# Editing a nanobody against a RelE/ParE family toxin

The target is a RelE/ParE family toxin from Turicimonas muris, possibly a single domain of it.

Target sequence: MKYTVIVSEEALEDIQAVFHYISDKECLPATARRWVDSLETAVNALNYQPYRYPQYEIQIPGVSSLRKLVVGKYLVLYTVDDSKQLVSVFRVISSRRDIASLLDGELSESR

The binder is a nanobody of 125 residues.

Starting sequence: EVQLVESGGGLVEAGGSLRLSCVASGLTISRYNMAWFRQVPGQEREFVSHIRWLGGGTYYADSVKGRFTISRDNAKNAMYLQMNELKPDDTAVYYCAAIPLRVYNRDDPDAYLFWGQGTQVTVSS

Co-folded model of the target and the binder:
């Protein structure tokens, strides 16, 4: 079975932010390019057997069960919708951070 | 209207080189991920190469890796495919294509929105 793989606007921004953090802030442009290459390859490969990666342990109200894929020090969090044959990447976060912590920060910022 | 126009195909002996060009109009290529596909009559379109907007990442099918090089020139609104060490198995119609940034199906021709008309590459043994 072949799936369409779409990255959310928020996740696309996450990817850009990680790339620029590694490239510009850490001054490691070759490492940033390797990370983006690994990410793109891993996300593209979710078009086939997207259930092969484990579920993410944190439940988020209003969000379907998330799965996690590791790329370097980052997690790619995604959902699978079999009725639409669609993989949706929700966010890309540091593996040392959980999504609940990220969402709490976002709610604080919106105030 | 969007047009992608390929050029640079032709007949070449095995071991030779060709450079394909794809010039876009009605579309700014720097705002898309771009790719080359190829097709032999009676077969499905085959992924050849892809170039991303972020980080300049380039990706290749295993069958062409090390021999083909994709590049782009945003000022000319053009994309290129340098094909070296050509083999008879490289004989095909080559197409340039564009895909939205959020769609990550880089090697699936059904995911691409805009296509050129193709240019024939023929490699004689």
């Amino acid at each position: 079975m072949k799936y369409t793989v779409i990255v959310s606007e928020e996740a696309l921004e996450d990817i850009q932010a990680v790339f620029h953090y590694i490239s510009d802030k850490e001054c490691l442009p070759a490492t940033a390019r390797r990370w983006v290459d690994s990410l793109e390859t891993a996300v593209n490969a979710l078009n086939y057997q997207p259930y092969r990666y484990p579920q993410y342990e944190i439940q988020i109200p209003g969000v379907s069960s998330l799965r996690k894929l590791v790329v370097g020090k980052y997690l790619v969090l995604y959902t699978v919708d079999d009725s639409k044959q669609l993989v949706s990447v929700f966010r890309v976060i540091s593996s040392r951070r959980d999504i609940a912590s990220l969402l709490d920060g976002e709610l604080s910022e919106s105030r | 209207e969007v047009q992608l126009v390929e050029s640079g195909g032709g007949l070449v002996e095995a071991g030779g080189s060709l450079r394909l060009s794809c010039v876009a109009s009605g579309l700014t290529i720097s705002r898309y991920n771009m790719a080359w596909f190829r097709q032999v009559p009676g077969q499905e379109r085959e992924f050849v190469s892809h170039i991303r907007w972020l980080g300049g990442g380039t990706y290749y099918a295993d069958s062409v890796k090390g021999r083909f090089t994709i590049s782009r020139d945003n000022a000319k609104n053009a994309m290129y495919l340098q094909m070296n060490e050509l083999k008879p198995d490289d004989t095909a119609v080559y197409y340039c294509a564009a895909i939205p940034l959020r769609v990550y199906n880089r090697d699936d021709p059904d995911a691409y929105l805009f296509w050129g008309q193709g240019t024939q590459v023929t490699v004689s043994s």

Both chains are numbered sequentially, without an antibody numbering scheme. The site spans the target's N-terminal strand, around Val5 and Val7, and helical surfaces bearing Phe19, Val36, Asp37 and Glu40. The nanobody's CDR2 faces the helices, while CDR3 follows the strand and reaches Glu40.

None of these binders has been made or tested; all structures and outcomes are computed. Each trial edits the incumbent, the best design so far, and is compared with it.

## Trial 1: Y104H + N105S

Problem: CDR3's Tyr104 pairs backbones with the target's Val5 and touches Val7, Glu40 and Val43. Its neighbor Asn105 hydrogen-bonds to the target backbone at Tyr3 and Val5. What do histidine and serine do here?

Solution: Computed binding drops sharply, and the variant cannot be placed reliably. The smaller side chains may cover the strand less well, though their effects cannot be separated.

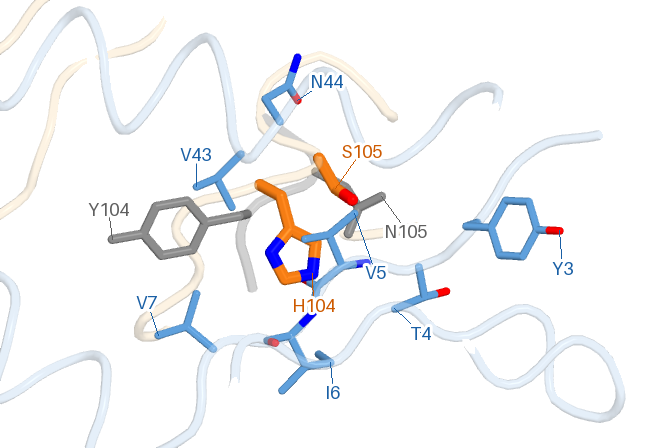
Y104H + N105S overlaid on the incumbent's pose near target Val5 and Val43, with old side chains gray, new ones orange and target residues blue. Each close-up shows one of several predicted models, with close polar atoms joined by dashes; the text counts only contacts that most of the models share.

## Trial 2: Y59R + V103G

Problem: CDR2's Tyr59 rests against the target's Asp37 and Glu40, and CDR3's Val103 grazes its Val5 and Ile6. How do arginine and glycine compare?

Solution: They bring a large predicted loss and an uncertain pose. Arginine could complement the acids, but glycine may loosen the loop; either edit could be responsible.

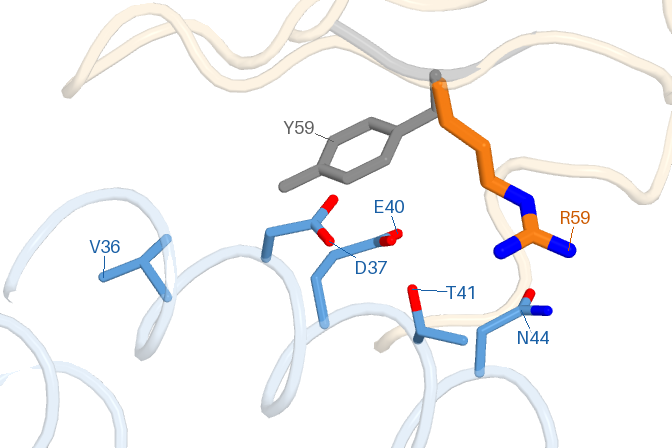
Y59R overlaid on the incumbent's pose near target Asp37 and Glu40.

## Trial 3: V103T + L113E

Problem: In CDR3, Val103 brushes the target's Val5 and Ile6, while Leu113 has no lasting target contact. What if both become polar?

Solution: The pair badly underperforms in silico, with no dependable pose. Such sparse contacts do not explain the loss; a change in loop shape might.

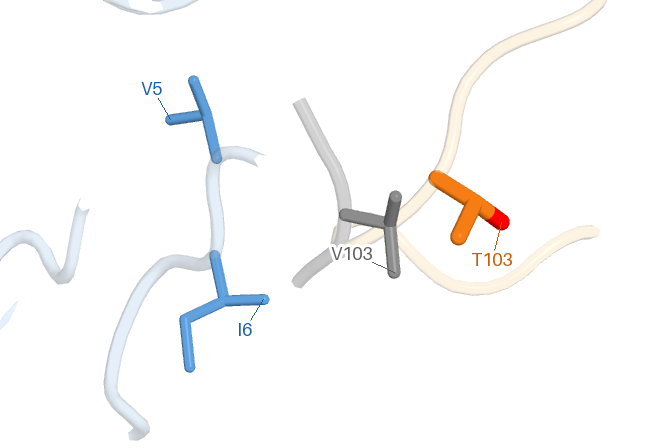
V103T beside target Val5 and Ile6.

## Trial 4: V103F + Y104S

Problem: The nanobody's Val103 skims the target strand, while Tyr104 lies against target Val5, Val7, Glu40 and Val43. What happens if the aromatic ring moves one position earlier?

Solution: Computed binding goes down steeply, and the placement is unreliable. Neighbors in an extended chain point opposite ways, so Phe103 probably cannot fill the space Tyr104 vacates.

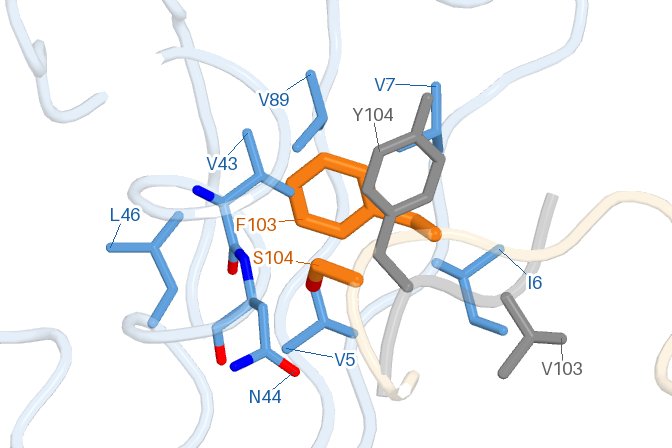
V103F + Y104S overlaid on the incumbent's pose near target Val5, Ile6 and Val43.

## Trial 5: N105A

Problem: The nanobody's Asn105 touches target Thr4 and Val5 and hydrogen-bonds to the backbone of Tyr3 and Val5. How does alanine fare?

Solution: This edit alone is predicted to weaken binding greatly, leaving no trustworthy pose. Asparagine's amide can both donate and accept hydrogen bonds, so it probably fastens CDR3 to the strand as a methyl group cannot.

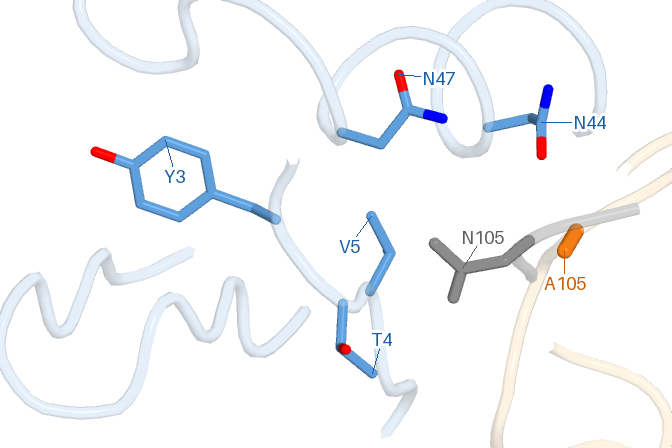
N105A beside target Tyr3, Thr4 and Val5.

## Trial 6: R102L + D107N

Problem: CDR3's Arg102 hydrogen-bonds to the backbone of target Val7 and touches Glu9. Asp107, in the same loop, grazes target Asn44 and Asn47. What follows from neutralizing both?

Solution: The predicted loss is large and the pose unresolved. Leucine cannot make arginine's side-chain hydrogen bond, a plausible cause, although D107N may contribute.

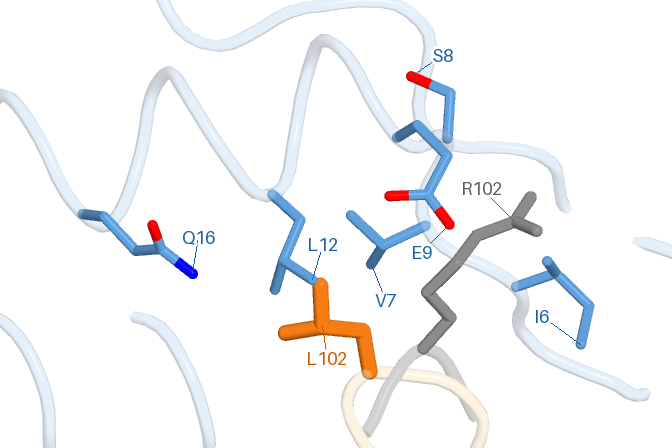
R102L overlaid on the incumbent's pose near target Val7 and Glu9.

## Trial 7: Y104S + N105Y

Problem: The nanobody's Tyr104 covers target Val5, Val7 and Val43, and Asn105 bonds to the strand's backbone. What if the ring moves one position later?

Solution: Computed binding falls far, with no credible placement. Losing the amide at 105 could suffice, as trial 5 suggests, and serine offers little cover at 104.

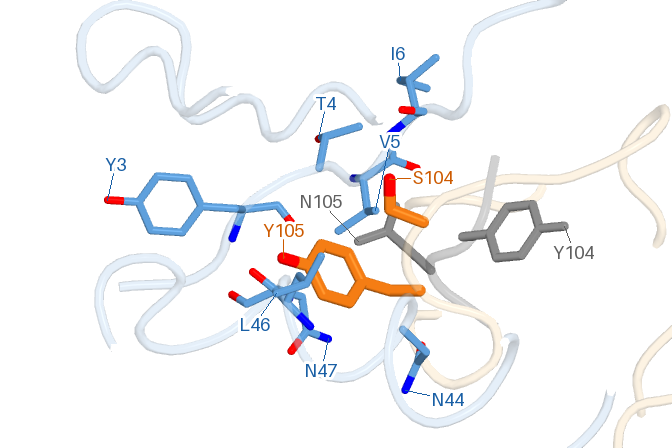
Y104S + N105Y overlaid on the incumbent's pose near target Tyr3, Val5 and Asn44.

## Trial 8: Y59D

Problem: The nanobody's Tyr59 leans on target Asp37 and Glu40. What does aspartate do there?

Solution: It is predicted to weaken binding. Asp59 makes no lasting target contact, plausibly because the acids repel it. Elsewhere, the nanobody's Trp53 and Tyr104 gain hydrogen bonds to target Glu40, but its Arg106 loses one to target Thr41.

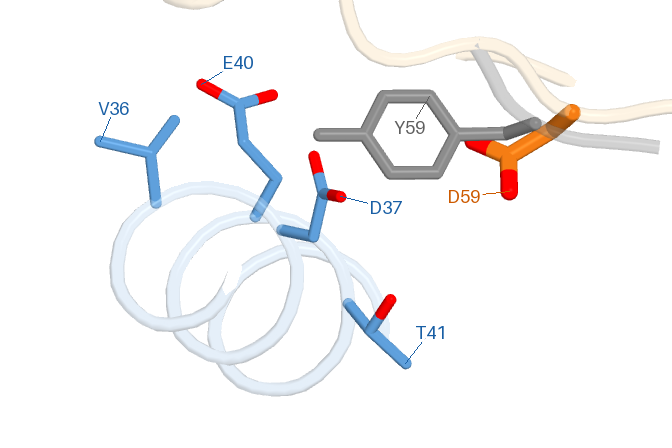
Y59D near target Asp37 and Glu40.

## Trial 9: Y59I + D108S

Problem: The nanobody's Tyr59 touches target Asp37 and Glu40, and CDR3's Asp108 forms a salt bridge with target Lys2. How do isoleucine and serine perform?

Solution: They underperform heavily in silico, and the pose is uncertain. Serine cannot form the salt bridge, which may matter, but the isoleucine's share is unknown.

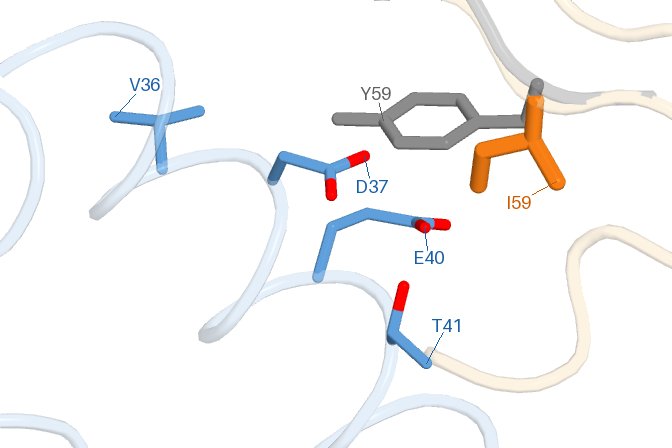
Y59I overlaid on the incumbent's pose near target Asp37 and Glu40.

## Trial 10: D107Y + D108M

Problem: The nanobody's Asp107 brushes target Asn44 and Asn47, while Asp108 pairs with target Lys2. What about bulkier, uncharged replacements?

Solution: A large predicted loss follows, without a reliable pose. Giving up the lysine's charged partner is again a possible cause, as is crowding in the loop.

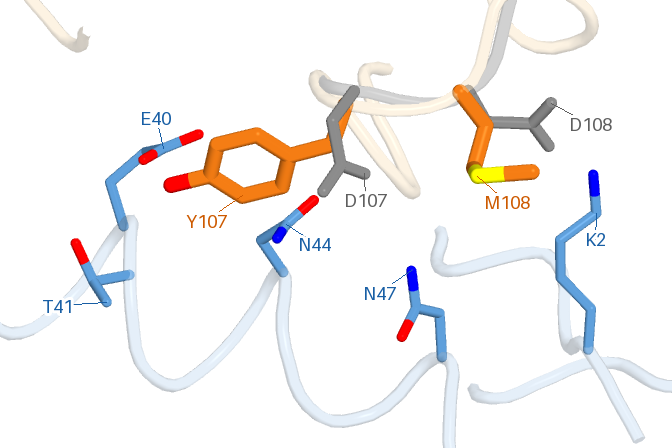
D107Y + D108M overlaid on the incumbent's pose near target Lys2, Asn44 and Asn47.

## Trial 11: R52K + R102Y

Problem: CDR2's Arg52 touches target Glu40, and CDR3's Arg102 bonds to the backbone of target Val7. What do lysine and tyrosine change?

Solution: Computed binding goes down sharply, and the placement is doubtful. As in trial 6, losing arginine's hold on the strand is a suspect, but this edit is not isolated.

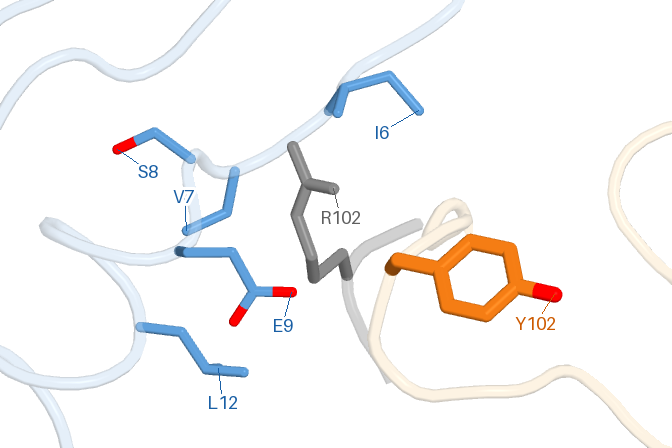
R102Y overlaid on the incumbent's pose near target Val7 and Glu9.

## Trial 12: R52F + G55A

Problem: In CDR2, Arg52 contacts target Glu40, and Gly55 only skims target Phe19 and Arg33. What happens when both become more hydrophobic?

Solution: The pair is predicted to strengthen binding and becomes the incumbent. Phe52 lies against target Val36 and Glu40, and Ala55 against target Phe19. The nanobody's Leu54 also reaches Val36, while its Tyr59 leaves Asp37 and Glu40. Better burial of the nonpolar helical patch probably explains the gain, though neither edit can be credited alone.

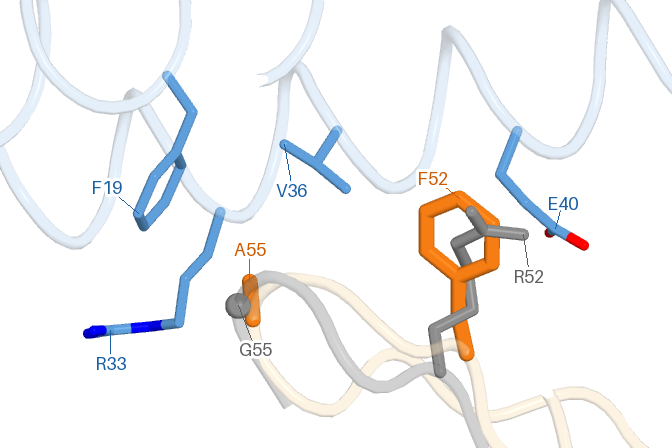
R52F + G55A beside target Phe19, Arg33, Val36 and Glu40.

## Trial 13: Y104I + R106K

Problem: The nanobody's Tyr104 touches target Val5, Val7, Glu40, Val43 and now Asn44, while Arg106 forms a salt bridge with target Glu40. How do isoleucine and lysine compare?

Solution: The predicted loss is large, and no pose is convincing. Hydrophobicity and charge are retained, so the shape of the ring, the guanidinium group or both may matter.

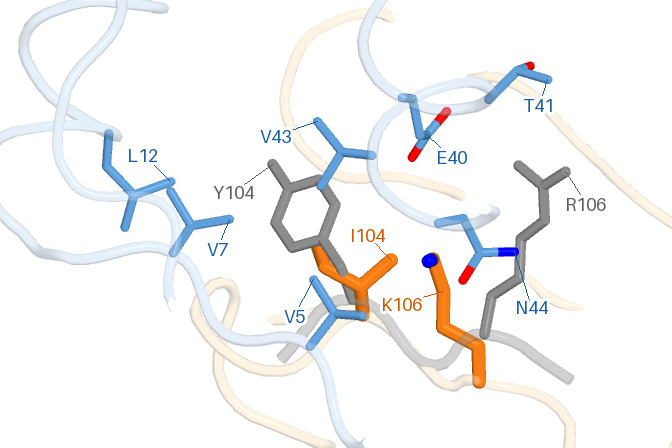
Y104I + R106K near target Val5, Val7, Glu40 and Val43.

## Trial 14: G57S

Problem: CDR2's Gly57 grazes target Asp37. What does serine do here?

Solution: Computed binding goes up, and the edit joins the incumbent. Ser57 hydrogen-bonds to target Asp37, and the nanobody's Ala55 now reaches target Val36. A small hydroxyl donor seems to suit this carboxylate.

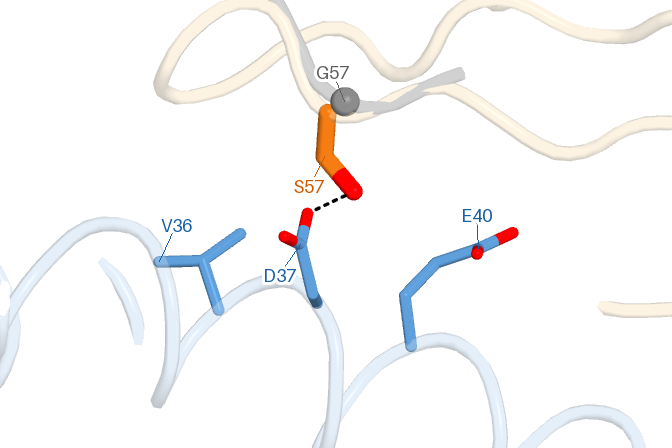
G57S near target Val36, Asp37 and Glu40.

## Trial 15: R31N + Y104F

Problem: CDR1's Arg31 has no lasting target contact. CDR3's Tyr104 pairs backbones with target Val5 and touches Val7, Val43 and Asn44. How do asparagine and phenylalanine fare?

Solution: They outperform the incumbent in silico, and both are carried forward. Phe104 keeps the backbone pairing and the valine contacts, trading target Asn44 for Leu12 and Glu40. The nanobody's His50 gains a hydrogen bond to Glu40. A ring without a hydroxyl may better suit this largely nonpolar pocket, although Asn31, still without steady contact, could help indirectly.

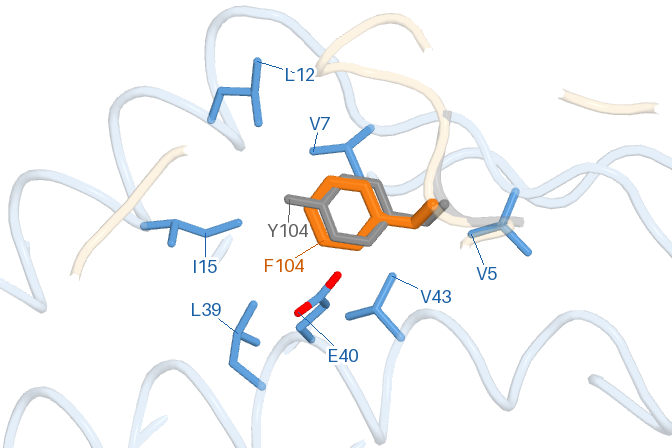
Y104F among target Val5, Val7, Leu12, Glu40 and Val43.

## Trial 16: L54Y + V103W

Problem: The nanobody's Leu54 nestles against target Ile15, Gln16, Phe19 and Val36, and Val103 now rests on target Ile6. What do large aromatics bring?

Solution: They bring a predicted loss. Tyr54 gains a hydrogen bond to target His20 but leaves Ile15 and Val36, while Trp103 adds contact with target Thr4. The lost nonpolar packing may outweigh these additions, though either edit could be at fault.

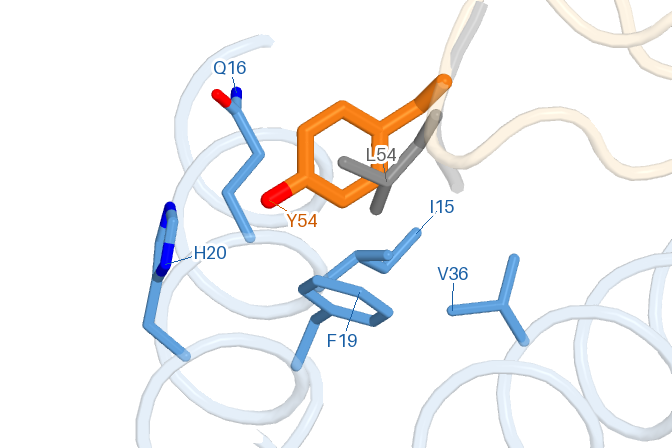
L54Y near target Ile15, Phe19, His20 and Val36.

## Trial 17: S57G + N105L

Problem: The nanobody's Ser57 hydrogen-bonds to target Asp37, and Asn105 to the backbone of target Tyr3 and Val5. What happens with glycine restored and a leucine of roughly asparagine's shape?

Solution: The variant underperforms by a wide margin in silico. Gly57 merely brushes Asp37, and Leu105 touches target Thr4 and Asn47 without bonding to the strand. The nanobody's Tyr59 gains a hydrogen bond to target Glu40, but the bonds lost at both edited positions probably matter more, consistent with trials 5 and 14.

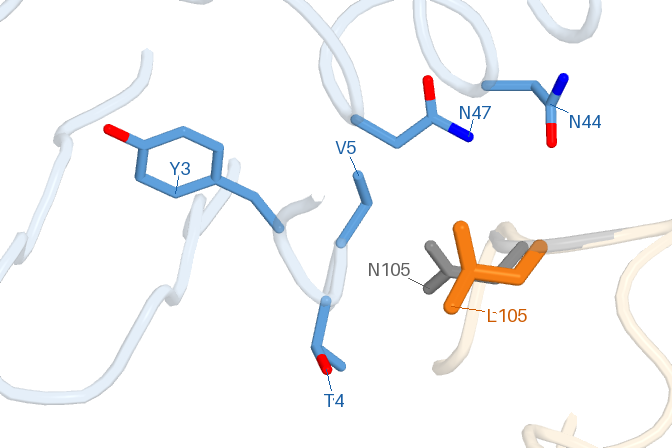
N105L near target Tyr3, Thr4, Val5 and Asn47.

## The resulting design

The best design overall comes from trial 15 and carries R31N + R52F + G55A + G57S + Y104F. It shows a large predicted gain over the start, and its interface is modelled with confidence.

Final sequence: EVQLVESGGGLVEAGGSLRLSCVASGLTISNYNMAWFRQVPGQEREFVSHIFWLAGSTYYADSVKGRFTISRDNAKNAMYLQMNELKPDDTAVYYCAAIPLRVFNRDDPDAYLFWGQGTQVTVSS

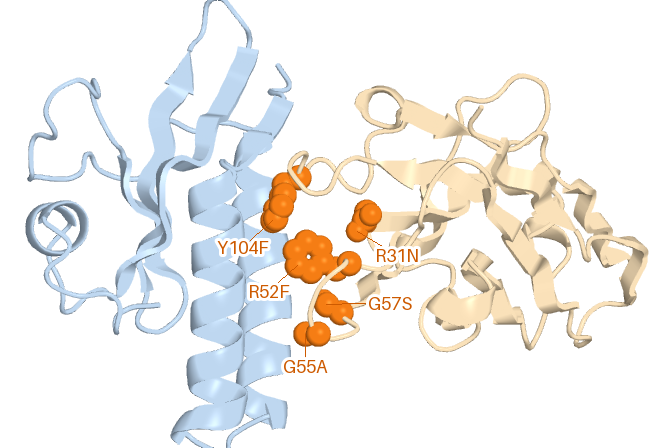
The final complex, with the target pale blue, the nanobody pale orange and side chains that differ from the start as orange spheres.

## What this target wants

Along the target strand, the predictions favor a CDR3 that pairs backbones with Val5 and Val7. They favor asparagine at binder position 105, bonding to the strand, and phenylalanine at 104, among the target's valines and Leu12. Binder Arg102, Arg106 and Asp108 appear worth keeping for their bonds to target Val7, Glu40 and Lys2, respectively, and Val103 for its contact with target Ile6, although none is edited alone.

On the helices, the predictions favor nonpolar CDR2 side chains, Phe52, Leu54 and Ala55, over the target's Ile15, Phe19 and Val36. Hydrogen-bond donors suit the neighboring acids, with binder Ser57 meeting target Asp37 and binder His50 meeting target Glu40.

The predictions disfavor losing the amide at binder position 105 and placing aspartate at 59. Paired edits also caution, less firmly, against smaller or nonaromatic residues at 104 and large aromatics at 54 and 103.